The target is a DUF2059 domain-containing protein from Vibrio ichthyoenteri.

Target sequence: MILLSTMSWLSSAQESELLEKAVKTLQVVEFADTVKFTYGYLCAENDIDSDLAELCGKMDKVPNEVYYTVVAPYFAQYVTSEEMDIVLNFWQSEEGKALNAKLNYAMETGDASALTEEDFLLSENMEPEGLTKFIDTEEIQMQVNRALLKAILAY

Starting minibinder: DIDDLSDDELDAFVKSLSKEAKKTIFKIVKRVMKNHDHDSEDPGVTKEIAKLILRFLFRFVVRI

The two are predicted to dock like this:
């Protein structure tokens, strides 16, 4: 009987699949590029301290995969597989791709003229409860940001 | 160097970064909204577009 080995393999395979889905979800929503873009503004300021300067010097050099791999375990604790499907289904749909392109264009150029009230209404329905909790809970975000900071600075 | 920071110092640095990231997100929203055409738009629609951009940026960045 290899029951113990089978149970261990199944548990590891299920955890691996959930983490892979979390990585895919973070990729589809462009998590790493959003972080890099936001901190790119912060890093372009004059008069940044030495710890911030070290972070700024490394952020763009760190591959996006590192960002996803570090965050995925925390993301998967609060966002269910079914909730990840909601996010994936929308942002991979033609409507979601079109919205994402408009948002990226607006961020890159400063031109938000293509965004509409319909775009706002579409996006309002695509934030499941676990995702909202992940984003809005300070303690969760502190854990995530600590892990990311350590990984970036160690790079 | 990250190895020189205590856990309390690291947490304070993370909190400071989170606060600056939030300020930066509002600066980005202001920049993007400068070019939004107000001539044919309801002010309520303009507010909704700003919220959409905030939700997009805040999807994975700390909210405080």
């Amino acid at each position: 009987m290899i029951l113990l080995s089978t149970m261990s393999w199944l548990s590891s395979a299920q955890e691996s699949e959930l983490l892979e889905k979390a990585v895919k979800t973070l990729q589809v929503v462009e998590f790493a590029d959003t972080v890099k873009f936001t901190y790119g503004y912060l890093c372009a300021e004059n008069d940044i301290d030495s710890d911030l300067a070290e972070l700024c010097g490394k952020m763009d050099k760190v591959p996006n995969e590192v960002y996803y791999t570090v965050v995925a375990p925390y993301f998967a604790q609060y966002v269910t597989s079914e909730e990840m499907d909601i996010v994936l289904n929308f942002w991979q749909s033609e409507e979601g791709k079109a919205l994402n392109a408009k948002l990226n264009y607006a961020m890159e150029t400063g031109d938000a003229s293509a965004l509409t009230e319909e775009d706002f209404l579409l996006s309002e329905n695509m934030e499941p409860e676990g995702l909202t909790k992940f984003i809005d809970t300070e303690e969760i975000q502190m854990q995530v940001n600590r892990a990311l900071l350590k990984a970036i600075l160690a790079y | 160097d990250i190895d020189d920071l205590s856990d309390d110092e690291l947490d304070a640095f993370v909190k400071s970064l989170s606060k600056e990231a939030k300020k930066t997100i509002f600066k980005i929203v202001k920049r993007v909204m400068k070019n939004h055409d107000h001539d044919s738009e309801d002010p309520g629609v303009t507010k909704e577009i700003a919220k959409l951009i905030l939700r997009f940026l805040f999807r994975f960045v700390v909210r405080i």

Every structure here is predicted, and every verdict on binding is computed from those structures rather than measured.

Problem: In round 1, what does D11E/E48L/R59M do to the starting binder?

Solution: Predicted affinity is about the same, and the starting design remains the current lead. There, binder Asp11 forms a salt bridge with target Arg146, Glu48 lies against target Phe120 and the like-charged Glu117, and Arg59 hydrogen-bonds to the target's Val29 backbone. The variant cannot be placed reliably, so its contacts are unknown.

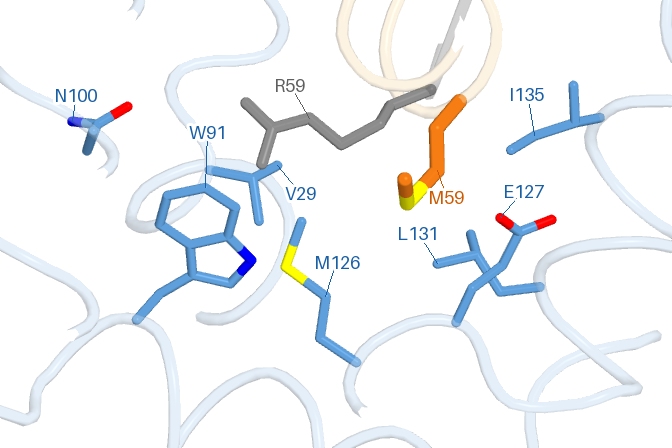
R59M near target Val29, Glu127 and Ile135, with the old side chain gray, the new one orange and target residues blue. Throughout, dashed lines are the polar contacts of just the one model drawn; some don't hold up in repeat predictions, and the text doesn't count them.

Problem: Round 2 tries I28D/R59Y/F60W, in the binder's first helix and tail. What follows?

Solution: The variant is predicted to bind about as well and is not kept. Binder Asp28 gives up target Phe37 but hydrogen-bonds to target Tyr41, which binder Arg31 releases. Tyr59 spreads over the target's Met126, Glu127, Leu131 and Ile135, while Trp60 trades target Phe75 and Leu131 for Thr34. Gains and losses may cancel.

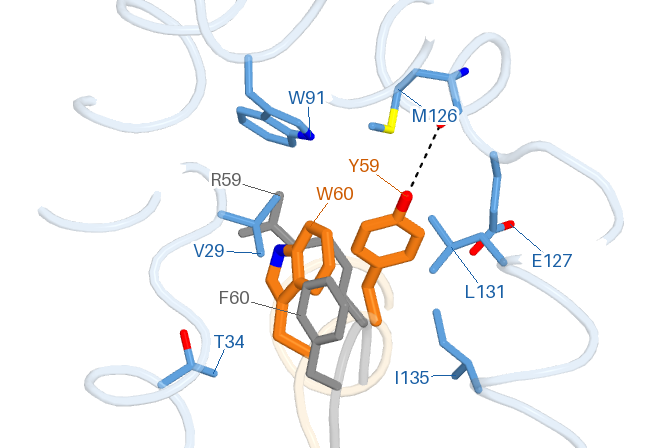
F60W and R59Y among target Val29, Thr34, Met126 and Leu131.

Problem: How does the binder fare with R31G/R55S/F60Y in round 3?

Solution: Predicted affinity hardly moves, so the current lead stays. Binder position 31 loses its hydrogen bonds to target Tyr41 and the Met107 backbone, position 55 loses its salt bridge to target Glu127, and Tyr60 retains only target Val29. New contacts elsewhere, including a hydrogen bond from binder Ser18 to target Asn145, may compensate.

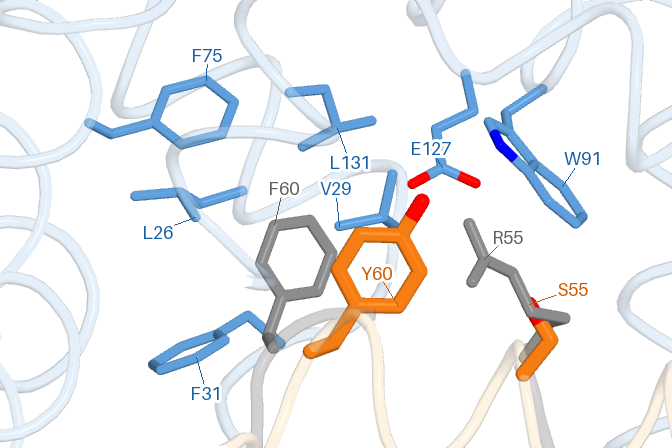
F60Y and R55S with target Val29, Phe75, Glu127 and Leu131.

Problem: Round 4 makes R63Y, near the binder's C-terminus. Does the ring matter?

Solution: The edit is predicted to leave stability much as it was and is set aside. Arg63 rests on target Ile135 and Asp136, whereas Tyr63 rests on target Gln141. This flexible end seems to exchange one surface contact for another.

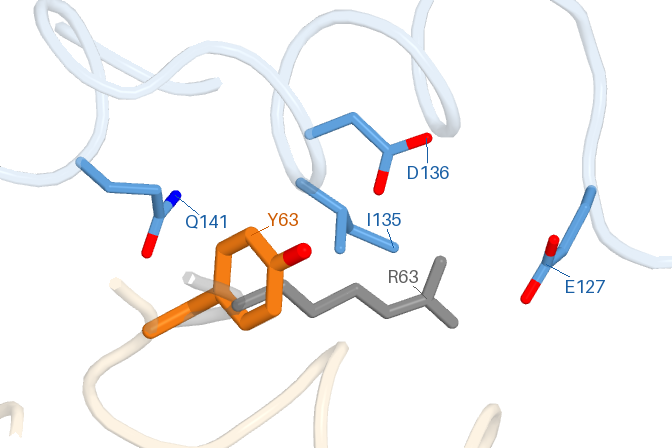
R63Y beside target Ile135, Asp136 and Gln141.

Problem: What comes of I28V/V45Y/E48R, spread over both binder helices, in round 5?

Solution: This is an equally good predicted binder, and the current lead is unchanged. Binder Val28 keeps isoleucine's contacts with target Phe37 and Tyr41. Tyr45 gains a hydrogen bond to the target's Leu115 backbone, and Arg48 turns a repulsion with target Glu117 into a salt bridge. These look favorable, so the contacts do not explain the tie.

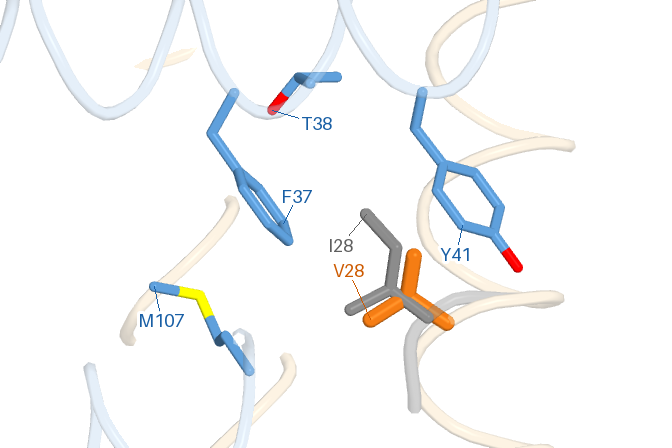
I28V next to target Phe37, Thr38 and Tyr41.

Problem: Round 6 removes a charge from the first helix with E20L. What is the effect?

Solution: E20L is predicted to stabilize the complex, and the variant becomes the current lead. Binder Glu20 lies against target Leu42; leucine keeps that contact and also reaches target Asn46. A nonpolar side chain probably suits this neighbor better than a carboxylate, which is costly to shield from water.

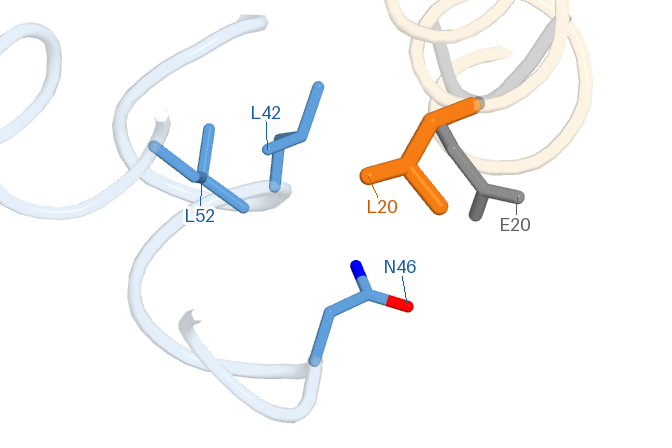
E20L with target Leu42, Asn46 and Leu52.

Problem: What happens when round 7 introduces D11F/F13T/L52R?

Solution: Predicted affinity is far lower, and the edits are dropped. In the current lead, binder Asp11 pairs with target Arg146, Phe13 contacts target Asp51 and Leu149, and Leu52 sits against target Leu103, Asp119 and Phe120. The variant has no dependable pose. Losing a salt bridge, shrinking a ring or putting charge among hydrophobic residues could each be responsible.

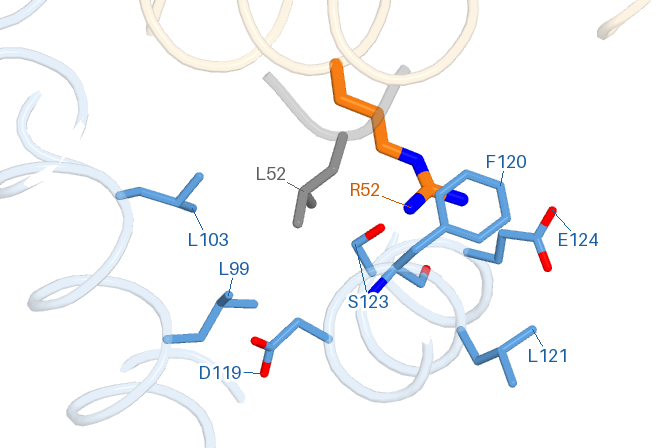
L52R, laid onto the earlier design's pose, near target Leu103, Asp119 and Phe120.

Problem: Round 8 combines I2P/L10F/I64S. How does it compare?

Solution: It is a better predicted binder and takes over as the current lead. Binder Leu10 contacts target Arg146 and Lys150; the larger Phe10 also covers Leu149 and Leu153 on that target helix. Pro2 lies against target Asp51, Glu54 and Leu153, and Ser64 has no lasting partner. The ring's wider hydrophobic coverage is a plausible cause, though it is not tested alone.

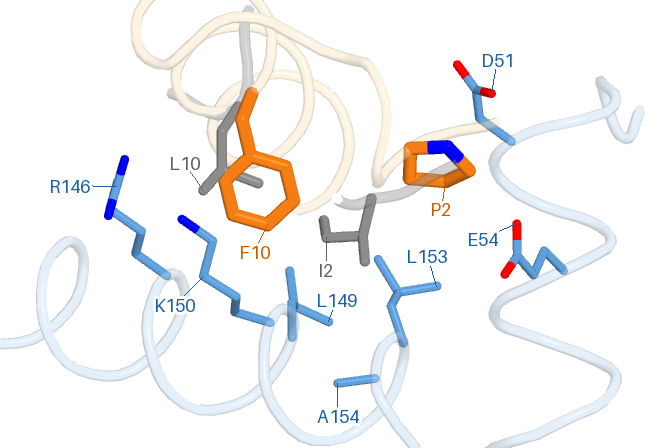
L10F and I2P with target Asp51, Glu54, Leu149, Lys150 and Leu153.

Problem: Where does P2E/V45E/R55F take the design in round 9?

Solution: The trio is predicted to destabilize the complex and is discarded. Neither new binder glutamate finds a steady partner, and both occupy positions near target acids: Asp51 and Glu54 for position 2, Glu117 for position 45. Phe55 touches target Glu127 but forfeits arginine's salt bridge, here with target Glu124. A more negative binder may suit these acidic surfaces poorly.

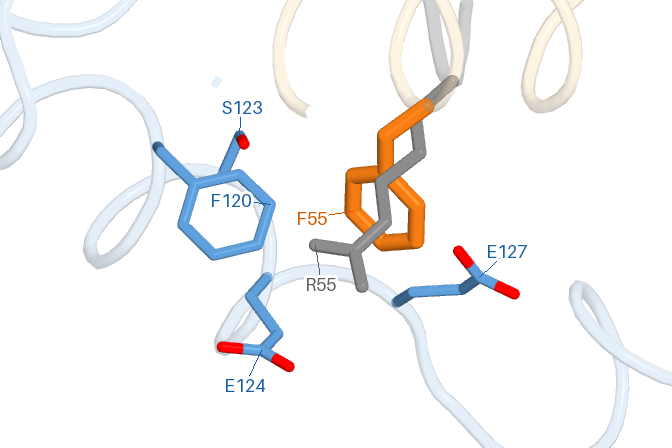
R55F near target Phe120, Glu124 and Glu127.

Problem: Round 10 lengthens a tail side chain with V62L. Does anything change?

Solution: The variant is predicted to bind much as before and is not adopted. Binder Val62 touches target Gln141, and leucine moves to target Asn145. Both partners are polar, so the extra carbon probably finds little hydrophobic surface to cover.

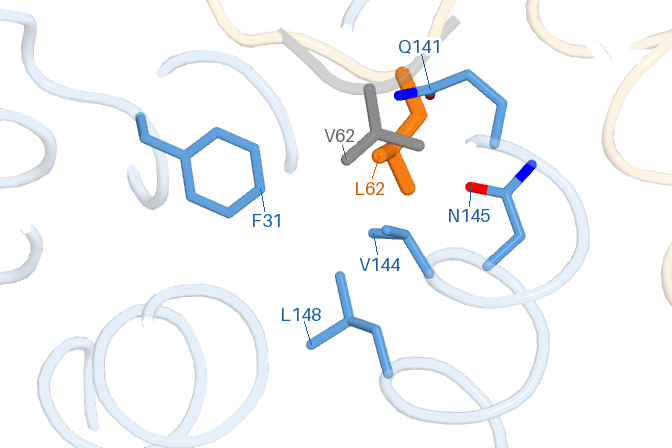
V62L beside target Gln141, Val144 and Asn145.

Problem: What should we expect from F10Y/V14Q/V61P in round 11?

Solution: This is a far poorer predicted binder, so the current lead stands. There, binder Phe10 and Val14 together cover the target helix from Met142 to Leu153, while Val61 only grazes target Gln141. No trustworthy pose emerges for the variant. Polar groups may disrupt that packing, or proline may distort the tail; the edits cannot be separated.

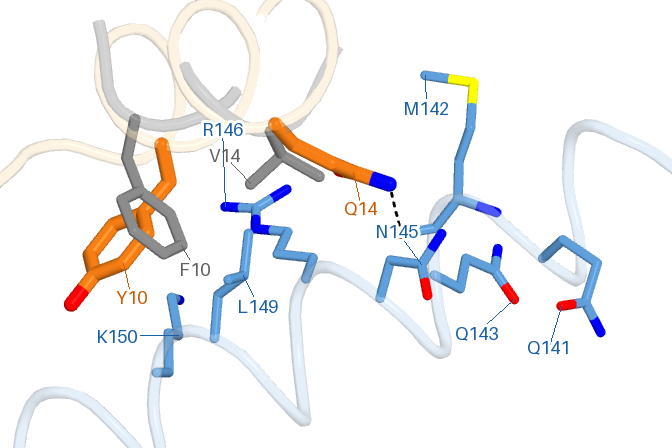
V14Q and F10Y along target Met142, Arg146, Leu149 and Lys150.

Problem: Round 12 restores the original residue with P2I. What does that reveal?

Solution: Predicted affinity is essentially unchanged, and proline stays. Binder Ile2 only brushes target Glu54, giving up proline's contacts with target Asp51 and Leu153. Those contacts appear dispensable, which suggests that round 8 owes its gain to L10F, I64S or both.

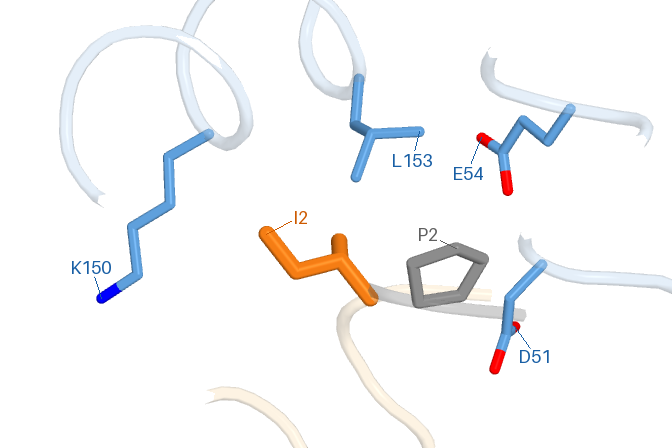
P2I near target Asp51, Glu54 and Leu153.

Problem: How does D3L/V14I/R59P play out in round 13?

Solution: The variant is predicted to bind better and is the new current lead. Binder Asp3 sits near the like-charged target Glu54, whereas Leu3 settles on target Lys150, Leu153 and Ala154. Ile14 stays against target Met142, Asn145 and Arg146. Pro59 gives up a salt bridge with target Glu127 and only skims target Ile135. Replacing repulsion with hydrophobic packing could explain the gain, but no edit is isolated.

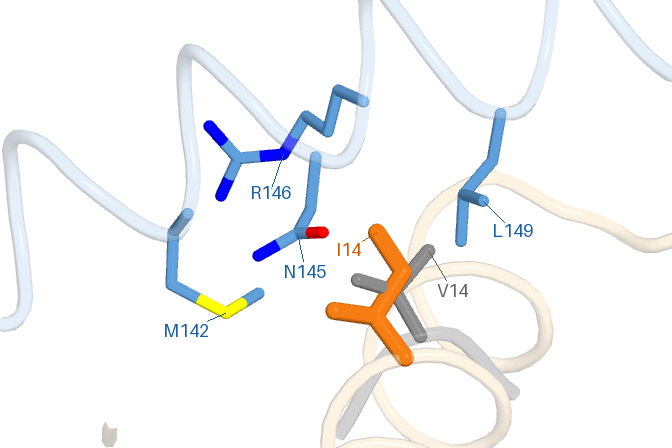
V14I against target Met142, Asn145, Arg146 and Leu149.

Problem: Round 14 swaps a ring for a charge in the second helix, F56K. What results?

Solution: Predicted affinity is higher, and the edit joins the current lead. Binder Phe56 nestles among target Trp91, Leu103, Met107 and Met126. Lysine keeps the Met107 contact while forming a salt bridge with target Glu30 and a hydrogen bond to target Asn100. The site seems to reward a long hydrocarbon stem whose charged tip reaches polar partners.

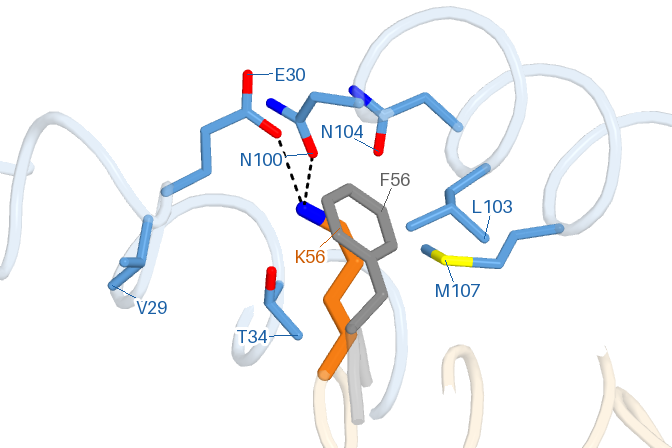
F56K with target Glu30, Asn100, Leu103 and Met107.

Problem: R55K keeps the positive charge in round 15. Are the two residues interchangeable?

Solution: Lysine is predicted to bind worse, so arginine stays. Binder Arg55 now forms salt bridges with target Glu127 and Asp136 and leans on target Ile135. Lys55 loses those bridges, instead hydrogen-bonding to the target's Ser123 backbone and touching Met126 and Glu127. Arginine's broad guanidinium group probably spans the acids better in this design, although round 3 tolerates serine in a different background.

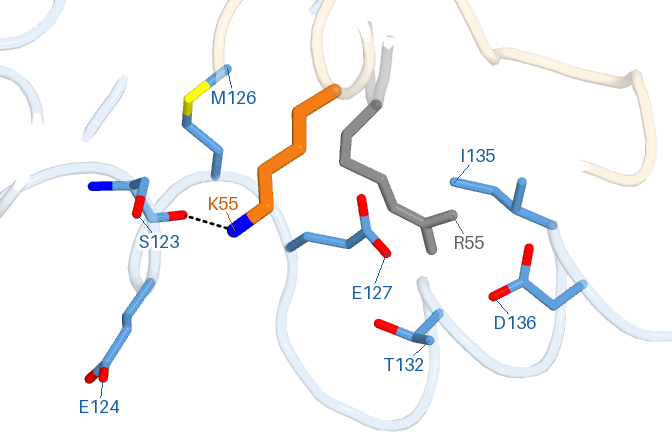
R55K among target Ser123, Glu127, Ile135 and Asp136.

Problem: Round 16 reverses a charge in the first helix with D7K. How does the complex respond?

Solution: The reversal is predicted to destabilize it and is not carried forward. Binder Asp7 only just meets target Lys150, and Lys7 has no steady partner. Binder Pro2 also leaves target Asp51 and Glu54 as Leu3 moves toward them. A positive charge near target Lys150 may be unfavorable even without close contact.

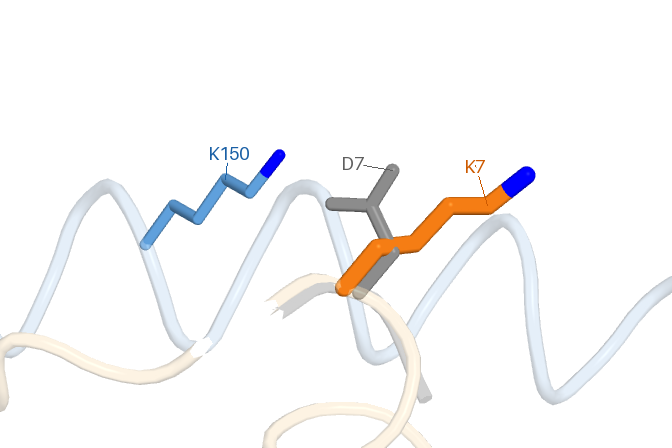
D7K near target Lys150.

Problem: What does trimming the tail with V61A do in round 17?

Solution: Predicted affinity is lower, and valine is retained. Binder Val61 makes only glancing contact with target Ile135 and Gln141, and alanine still grazes Gln141, so direct contacts explain little. Neighboring binder Phe60 loses target Leu149, hinting that valine helps position the tail.

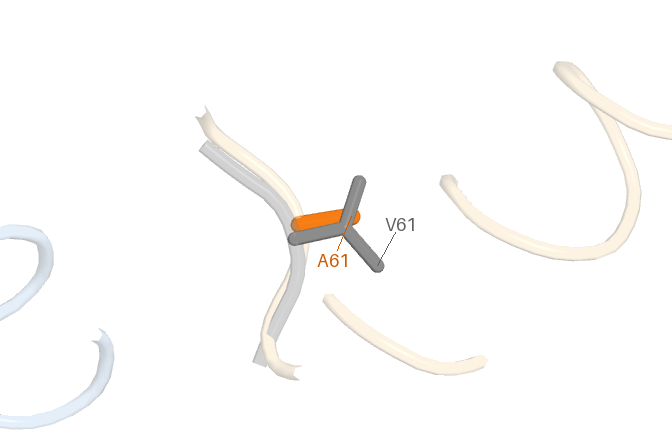
V61A, with no target residue close enough to be drawn.

The best design is the current lead from round 14, carrying I2P/D3L/L10F/V14I/E20L/F56K/R59P/I64S. It is predicted to bind far better than the start, with a confidently modelled interface.

Final minibinder: DPLDLSDDEFDAFIKSLSKLAKKTIFKIVKRVMKNHDHDSEDPGVTKEIAKLILRKLFPFVVRS

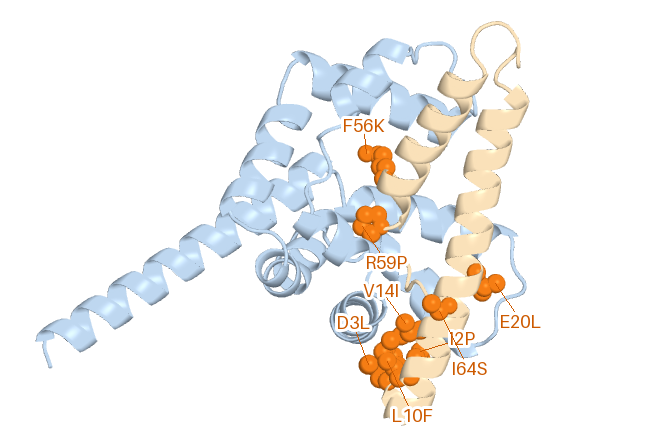
The whole final complex, with the target pale blue, the binder pale orange and side chains that differ from the start as orange spheres.

The predictions favor hydrophobic side chains along the binder's N-terminal stretch and first helix. Binder Leu3, Phe10, Ile14 and Leu17 cover the target helix bearing Met142, Leu149 and Leu153, while Leu20 and Ile28 meet target Leu42, Phe37 and Tyr41. In the tail, binder Phe60 lies among target Phe31, Val35, Tyr39 and Leu148, and valine is preferred to alanine beside it.

They also favor charges that meet their opposites. Binder Lys56 reaches target Glu30, Arg55 bridges target Glu127 and Asp136, Asp11 pairs with target Arg146, and Lys27 with target Glu45. Binder positions 2, 62 and 63 tolerate the single swaps tried, apart from the untested effect of glutamate alone at position 2.

The predictions disfavor lysine at binder positions 7 and 55. On weaker evidence from combined edits, they also argue against added acids near the target's acidic patches, polar groups at binder positions 10, 13 and 14, and a positive charge at position 52.